# Designing a minibinder against a Caballeronia secretion protein

How does a small protein hold on to a site made of greasy side chains and β-strands, bordered by charged loops? It must cover the hydrocarbon, satisfy backbone hydrogen-bonding groups and avoid burying unpaired charges, all at once. The target here is a type II/IV secretion system protein from Caballeronia, possibly a single domain of it, and the binder has 68 residues.

Target: MRDKAGLTFAVALRAFMRQDPDVIMVGEIRDAETADDAVKAAQTGHLVLSTLHTNDAPAAIARLIDIGIAPYNLASALRLVTAQRLVRKLCDACRAPSELALDDGTRPFEPRGCVKCHGIGYKGRVGVHQLMPVTDALRELIVARAATHAITRQAQAEGMPALRDAAFQRVRDGVTSVAEAAEATEIA

Starting binder: MIIRTEDFVLLLYRHKGRRVIALFPPEEAKGLSEEELIELVSKYIDFVDKLFKKFGIKPEEATIINDI

All structures and binding outcomes here come from prediction, and none from experiment. Each candidate is built on the incumbent, the best design so far, and compared with it. Replacements are always in the binder, and the partners they touch belong to the target.

## Candidate 1

What do D7Y, L23E and N66Y do to the starting design? Loop residue D7 touches target T8. L23, in strand 3, lies against target F9, A12 and L13, while N66, in strand 4, hydrogen-bonds to target T54.

Prediction: Computed affinity is essentially unchanged, so the starting design stays. Y7 moves to target M1 and K4. E23 loses A12 and L13 but keeps its backbone pairing, and Y66 gains hydrophobic partners and backbone bonds to target T82. Gains and losses may cancel.

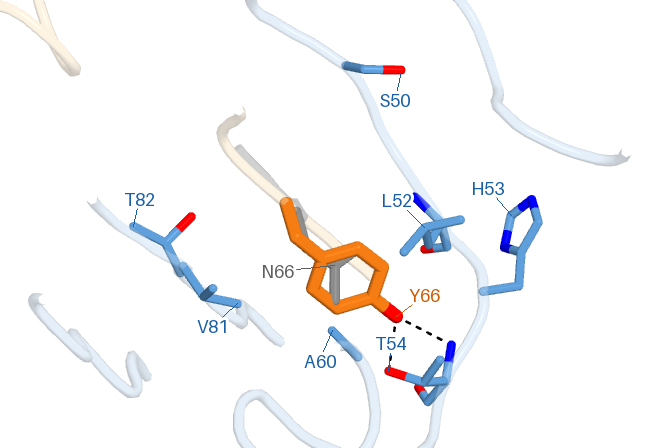
N66Y near target L52, T54, A60 and T82, with the old side chain gray, the new one orange and target residues blue. Each close-up shows one of several predicted models, with close polar atoms joined by dashes; a bond that most other predictions lack is treated as absent in the text.

## Candidate 2

How does the binder respond to P25Y and I65V? Loop residue P25 meets target F9 and R30, while I65, in strand 4, only grazes target S50, T51, L80 and T82.

Prediction: This candidate outperforms in silico and becomes the incumbent, carrying both replacements forward. Y25 keeps proline's partners, and V65 reaches target L52 and A60 and pairs with the T82 backbone. A broader ring or a better-seated strand could be responsible.

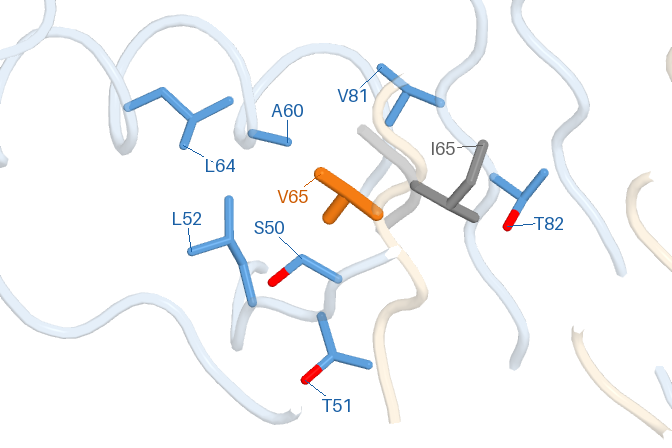
I65V among target L52, A60, V81 and T82.

## Candidate 3

What follows from V20L, L23Y and A62I? In strand 3, V20 touches target V23, and L23 covers target F9, A12 and L13. Loop residue A62 contacts target R79 and pairs with the V48 backbone.

Prediction: Predicted affinity falls steeply, and the candidate is dropped. L20 keeps its partner, Y23 trades A12 and L13 for target V26, and I62 loses its backbone pairing. Binder Y25 also leaves target F9. E23 gave up A12 and L13 without a net penalty, so crowding by the larger side chains is a likelier cause than that loss alone.

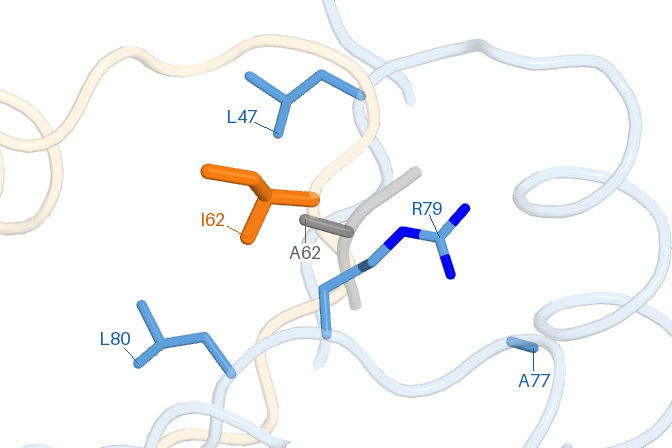
A62I beside target L47, A77, R79 and L80.

## Candidate 4

What comes of L51M, E60L and D67E? Helix residue L51 rests against target L80 and L131, and loop residue E60 touches target G45. D67, in strand 4, bonds to the backbones of target T54 and Q84 and forms a salt bridge with R85.

Prediction: The candidate draws level in silico and is set aside. M51 keeps both partners, L60 scarcely reaches G45, and E67 touches only target T51. The polar network around D67 appears dispensable.

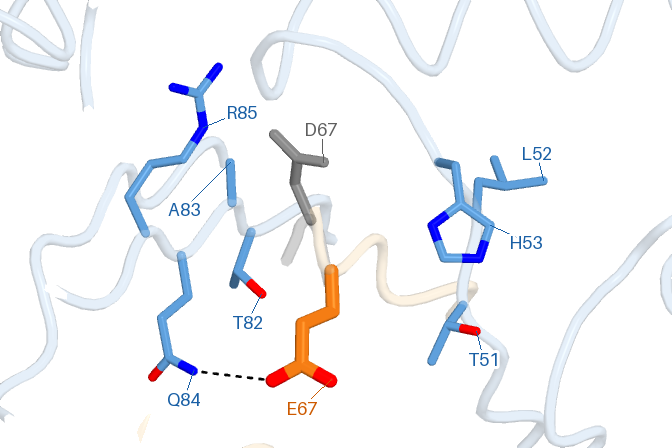
D67E near target T51, A83, Q84 and R85.

## Candidate 5

How do V20I, I21Q and F52L fare? V20 touches target V23. Its strand neighbour I21 contacts target F16 and P21 and pairs with the V23 and M25 backbone. Helix residue F52 spans target L47 and L80.

Prediction: Modelled stability hardly moves, and the incumbent stays. I20 and Q21 keep their contacts, while L52 retains only L47. Position 21 may matter chiefly for its backbone bonds, which glutamine also supplies.

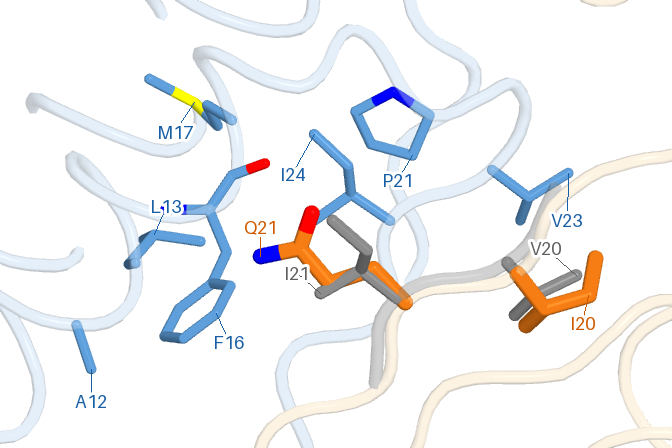
I21Q and V20I beside target F16, P21 and V23.

## Candidate 6

What is the effect of F8H, L10F and I64M? Loop residue F8 touches target L7, T8, F9 and A12, and L10, in strand 2, meets target F16. I64, in strand 4, contacts target L49 and L80 and pairs with V48 and S50.

Prediction: Predicted affinity holds steady, so nothing is kept. H8 retains only A12, and F10 stays with F16. M64 now pairs with target A77 and R79, suggesting that strand 4 has another, comparable way to sit.

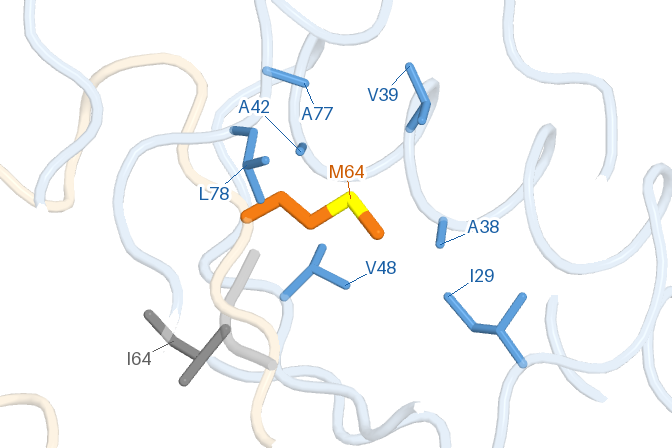
I64M near target V48, A77 and L78, with the old binder laid onto the new pose.

## Candidate 7

Where do L10A, A62P and I64L lead? L10 touches target F16, A62 meets target V48 and R79, and I64 pairs with target V48 and S50.

Prediction: They are predicted neither to stabilize nor to destabilize the complex, and are not retained. A10 still reaches F16, so bulk seems unnecessary there. P62 touches target Q43, and L64 adopts the same A77 and R79 pairing as M64.

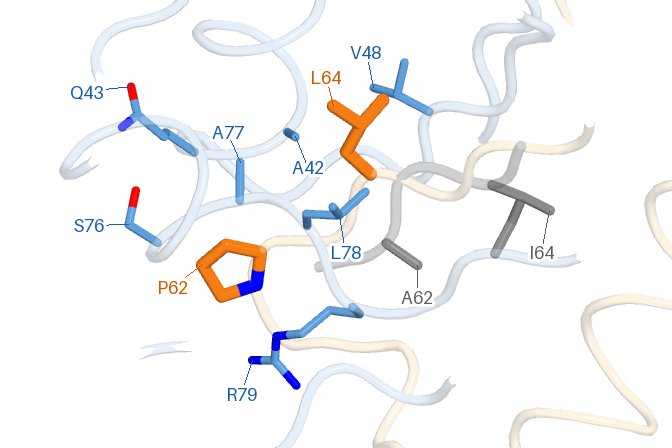
I64L and A62P near target Q43, A77, L78 and R79, with the old binder laid onto the new pose.

## Candidate 8

What happens with L12I and Y44F? L12, in strand 2, touches target F16. Helix residue Y44 lies over target M25 and L49 and hydrogen-bonds to the S50 backbone.

Prediction: The result is a tie in silico, leaving the incumbent in place. Both residues keep their hydrophobic partners. F44 has no hydroxyl to offer S50, a bond that apparently contributes little.

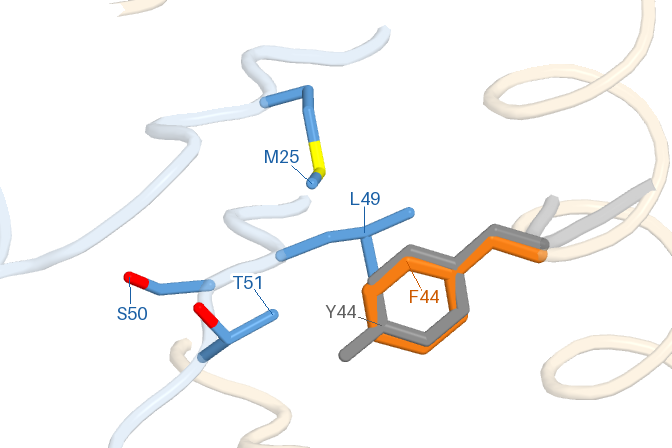
Y44F beside target M25, L49 and S50.

## Candidate 9

What do R18K, Y25V and F52Q bring? R18, in strand 3, touches target D22 and V23. Y25 meets target F9 and R30, and F52 covers target L47 and L80.

Prediction: The trio is predicted to destabilize the complex and is discarded. K18 loses V23, V25 loses R30, and Q52 only brushes L47. Leucine was tolerated at 52, so polarity on this greasy patch is a plausible cause, though the other replacements may contribute.

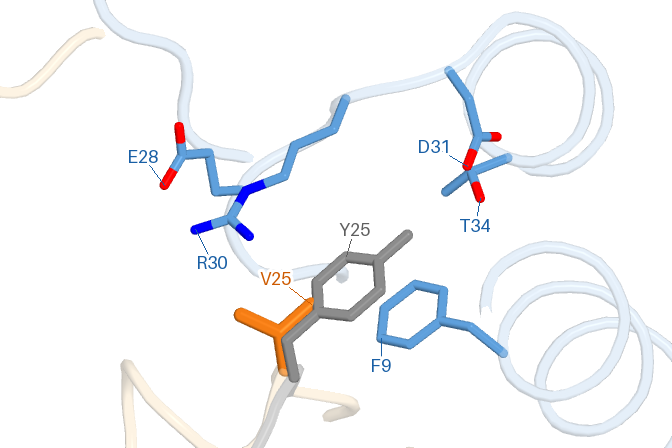
Y25V near target F9, E28 and R30.

## Candidate 10

How do I21V and E61D compare with the incumbent? I21 contacts target F16 and P21, and loop residue E61 forms a salt bridge with target R79.

Prediction: Expected affinity is about the same, and neither is adopted. V21 preserves isoleucine's contacts. The shorter D61 exchanges the salt bridge for a backbone hydrogen bond to R79, suggesting that the charge pair is optional.

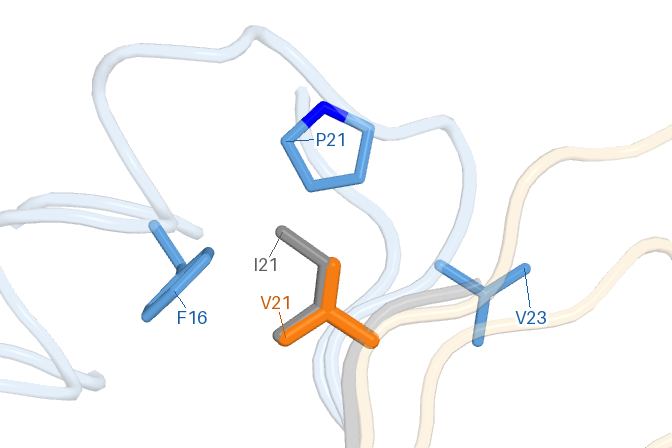
I21V beside target F16, P21 and V23.

## Candidate 11

What results from F55N and I68L? Helix residue F55 covers target L80, L131 and P133, while the terminal I68 lightly touches target H53, Q84 and R85.

Prediction: This pair underperforms in silico and is rejected. N55 keeps just a glancing contact with P133, and L68 only grazes target L52. Position 68 had little to lose, so uncovering the hydrophobic patch at 55 is the likelier cause.

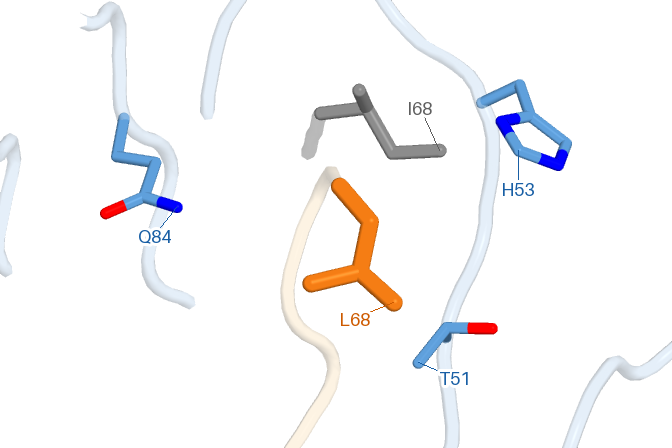
I68L near target T51, H53 and Q84.

## Candidate 12

What is the net effect of E27S, E28Q and Y44H? In a binder loop, E27 forms a salt bridge with target R30, and binder E28 sits near the like charge of target E28. Y44 covers target M25 and L49.

Prediction: Computed affinity shows no clear change, and the incumbent remains. S27 loses the salt bridge, Q28 removes the repulsion, and H44 keeps both hydrophobic partners. The charge effects may offset each other, or both may be weakened by water.

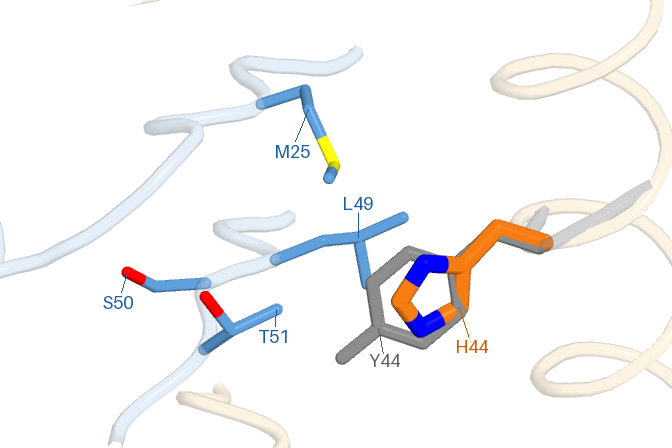
Y44H beside target M25, L49 and S50.

## Candidate 13

How does the complex take F8L, I45Y and K54F? F8 touches target L7, T8, F9 and A12. In the helix, I45 meets target V23, and K54 skims target L131.

Prediction: Predicted affinity falls, so all three are dropped. L8 loses A12, Y45 adds target L47 and L49, and F54 finds no lasting partner. Binder R18 and R19 lose contact with target V23 and P21, respectively, so the larger Y45 may be displacing strand 3.

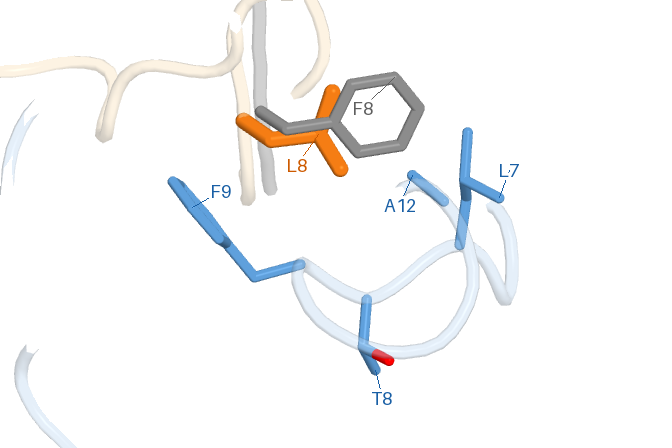
F8L beside target L7, T8, F9 and A12.

## Candidate 14

What do R19N, E28S and Y44L yield? R19, in strand 3, bonds to the backbones of target Q19, D20, D22 and V23 and forms a salt bridge with D22. Binder E28 touches target G27 and E28, and Y44 covers target M25 and L49.

Prediction: The candidate matches the incumbent in silico without replacing it. N19 keeps only its backbone bonds to D22 and V23, S28 makes little contact, and L44 still covers M25 and L49. Strand pairing seems to matter more than arginine's side chain.

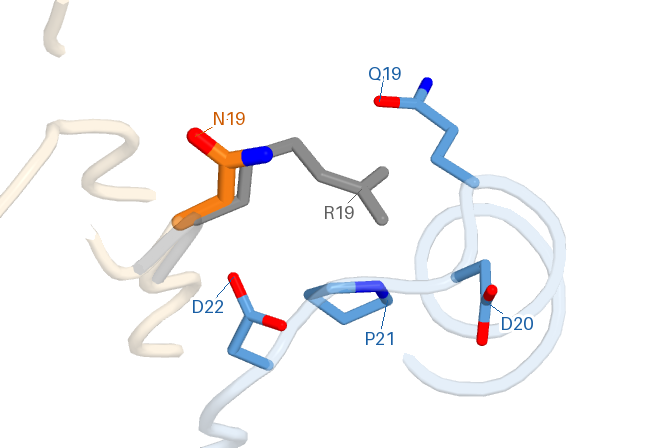
R19N near target Q19, D20, P21 and D22.

## Candidate 15

What follows from F8Y, N66I and D67F? F8 lies against target L7, T8, F9 and A12. N66 makes only faint contacts around target S50 and T82, while D67 bonds to target T54, Q84 and R85.

Prediction: Predicted affinity rises, and the new incumbent carries all three replacements. Y8 keeps T8 and A12. I66 contacts target L52 and V81 and pairs with L80 and T82, while F67 touches target L49 and pairs with S50 and L52.

Strand 4 shifts register, bonding to a target strand on each side. Candidates 6 and 7 moved position 64 similarly without benefit, so the hydrophobic pair at 66 and 67 plausibly makes the shift pay, though no replacement is isolated.

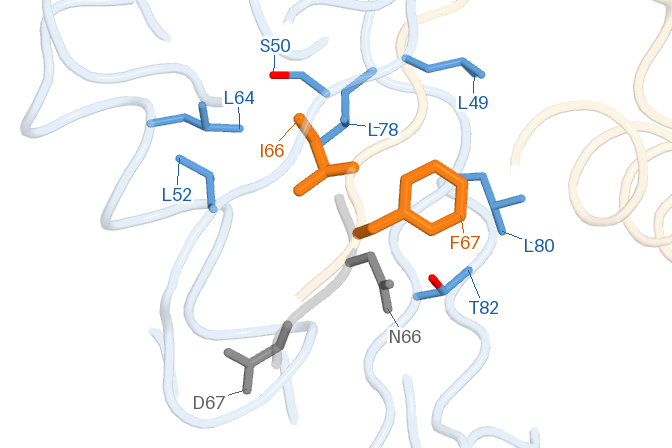
N66I and D67F among target L49, S50, L52, L80 and T82, with the old binder laid onto the new pose.

## Candidate 16

How do I21L, T63S and I66V perform? I21 contacts target F16 and P21. In strand 4, T63 touches target L47 and R79, and I66 meets target S50, L52 and V81.

Prediction: Modelled stability is effectively the same, and the incumbent stays. L21 keeps its partners, S63 retains only backbone pairing with target V48, and V66 loses S50. All backbone pairing at these positions survives, which probably explains the tolerance.

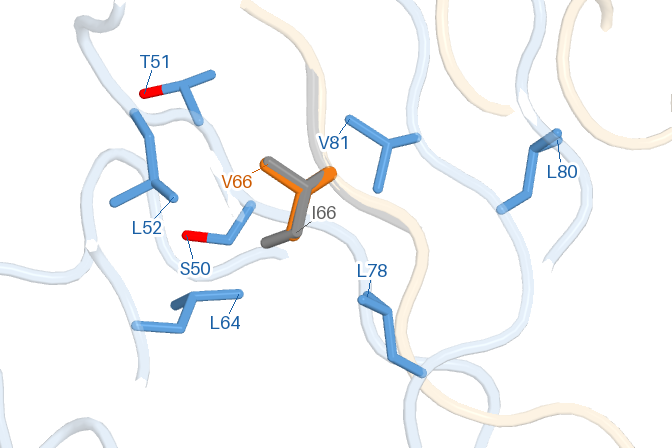
I66V among target S50, L52, L80 and V81.

## Candidate 17

What comes of D7N, I57Y and I68Y? D7 touches target T8, and loop residue I57 touches target R79. I68 now nestles among target L52, T54, V81, T82 and A83.

Prediction: These replacements are predicted to destabilize the complex and are not kept. N7 bonds to the target L7 backbone, and Y57 stays by R79. Y68 gains hydrogen bonds to target A57 and Q130 but leaves L52 and V81, while binder F55 loses target L80. The new polar bonds may not repay the lost hydrophobic contact.

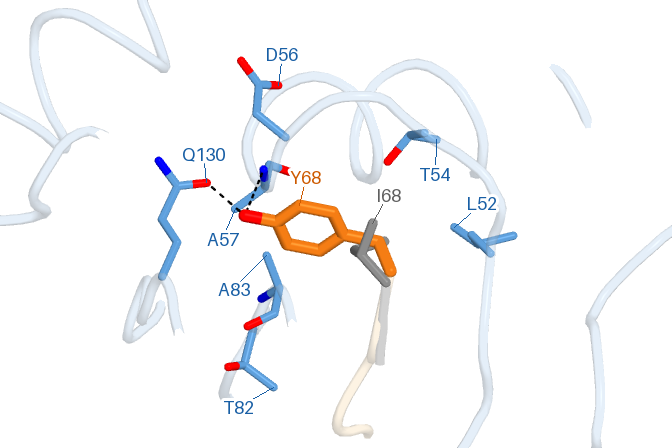
I68Y near target L52, D56, A57, A83 and Q130.

## Candidate 18

What do Y8E, R18L and F67W do? Y8 touches target T8 and A12, and R18 lies by target D22. F67 contacts target L49 and pairs with S50 and L52.

Prediction: The candidate underperforms in silico, so the incumbent stands. E8 touches only target F9, and L18 puts hydrocarbon beside the acidic D22. W67 keeps its pairing but trades L49 for target T51, and binder Y44 leaves target M25. Any of these could contribute.

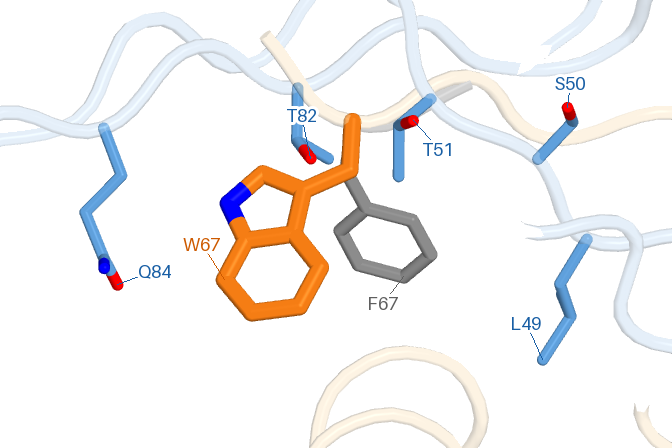
F67W near target L49, S50, T51 and T82.

## What this target wants

The best design comes from candidate 15. It outperforms the start in silico, has a confidently predicted interface, and carries F8Y, P25Y, I65V, N66I and D67F.

Final binder: MIIRTEDYVLLLYRHKGRRVIALFYPEEAKGLSEEELIELVSKYIDFVDKLFKKFGIKPEEATIVIFI

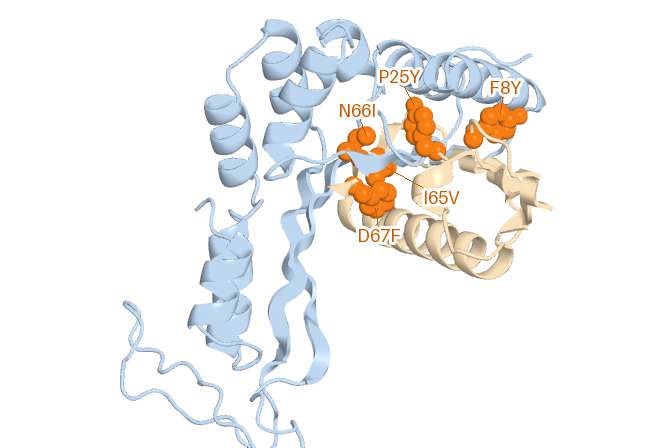
The whole final complex, with the target pale blue, the binder pale orange and side chains that differ from the start as orange spheres.

The predictions favor an interface built on backbone pairing. Binder positions 19, 21 and 23 pair along target D22 to G27, and strand 4 runs between target V48 to L52 and A77 to Q84. Strand 4 appears to suit hydrophobic side chains: valine at 65, isoleucine or valine at 66, phenylalanine at 67 and isoleucine at 68.

The models also favor nonpolar residues at binder 51, 52 and 55, covering target L47, L80, L131 and P133, and tyrosines at 8 and 25 beside the target helix bearing F9 and A12. Binder positions 10, 19, 21 and 44 accept varied side chains, and the salt bridges tested seem optional.

The changes to avoid are polar residues at 52 or 55, larger aromatics at 23, 45, 67 or 68, and glutamate at 8. Each appears only alongside other replacements, so these cautions are inferences from the predictions.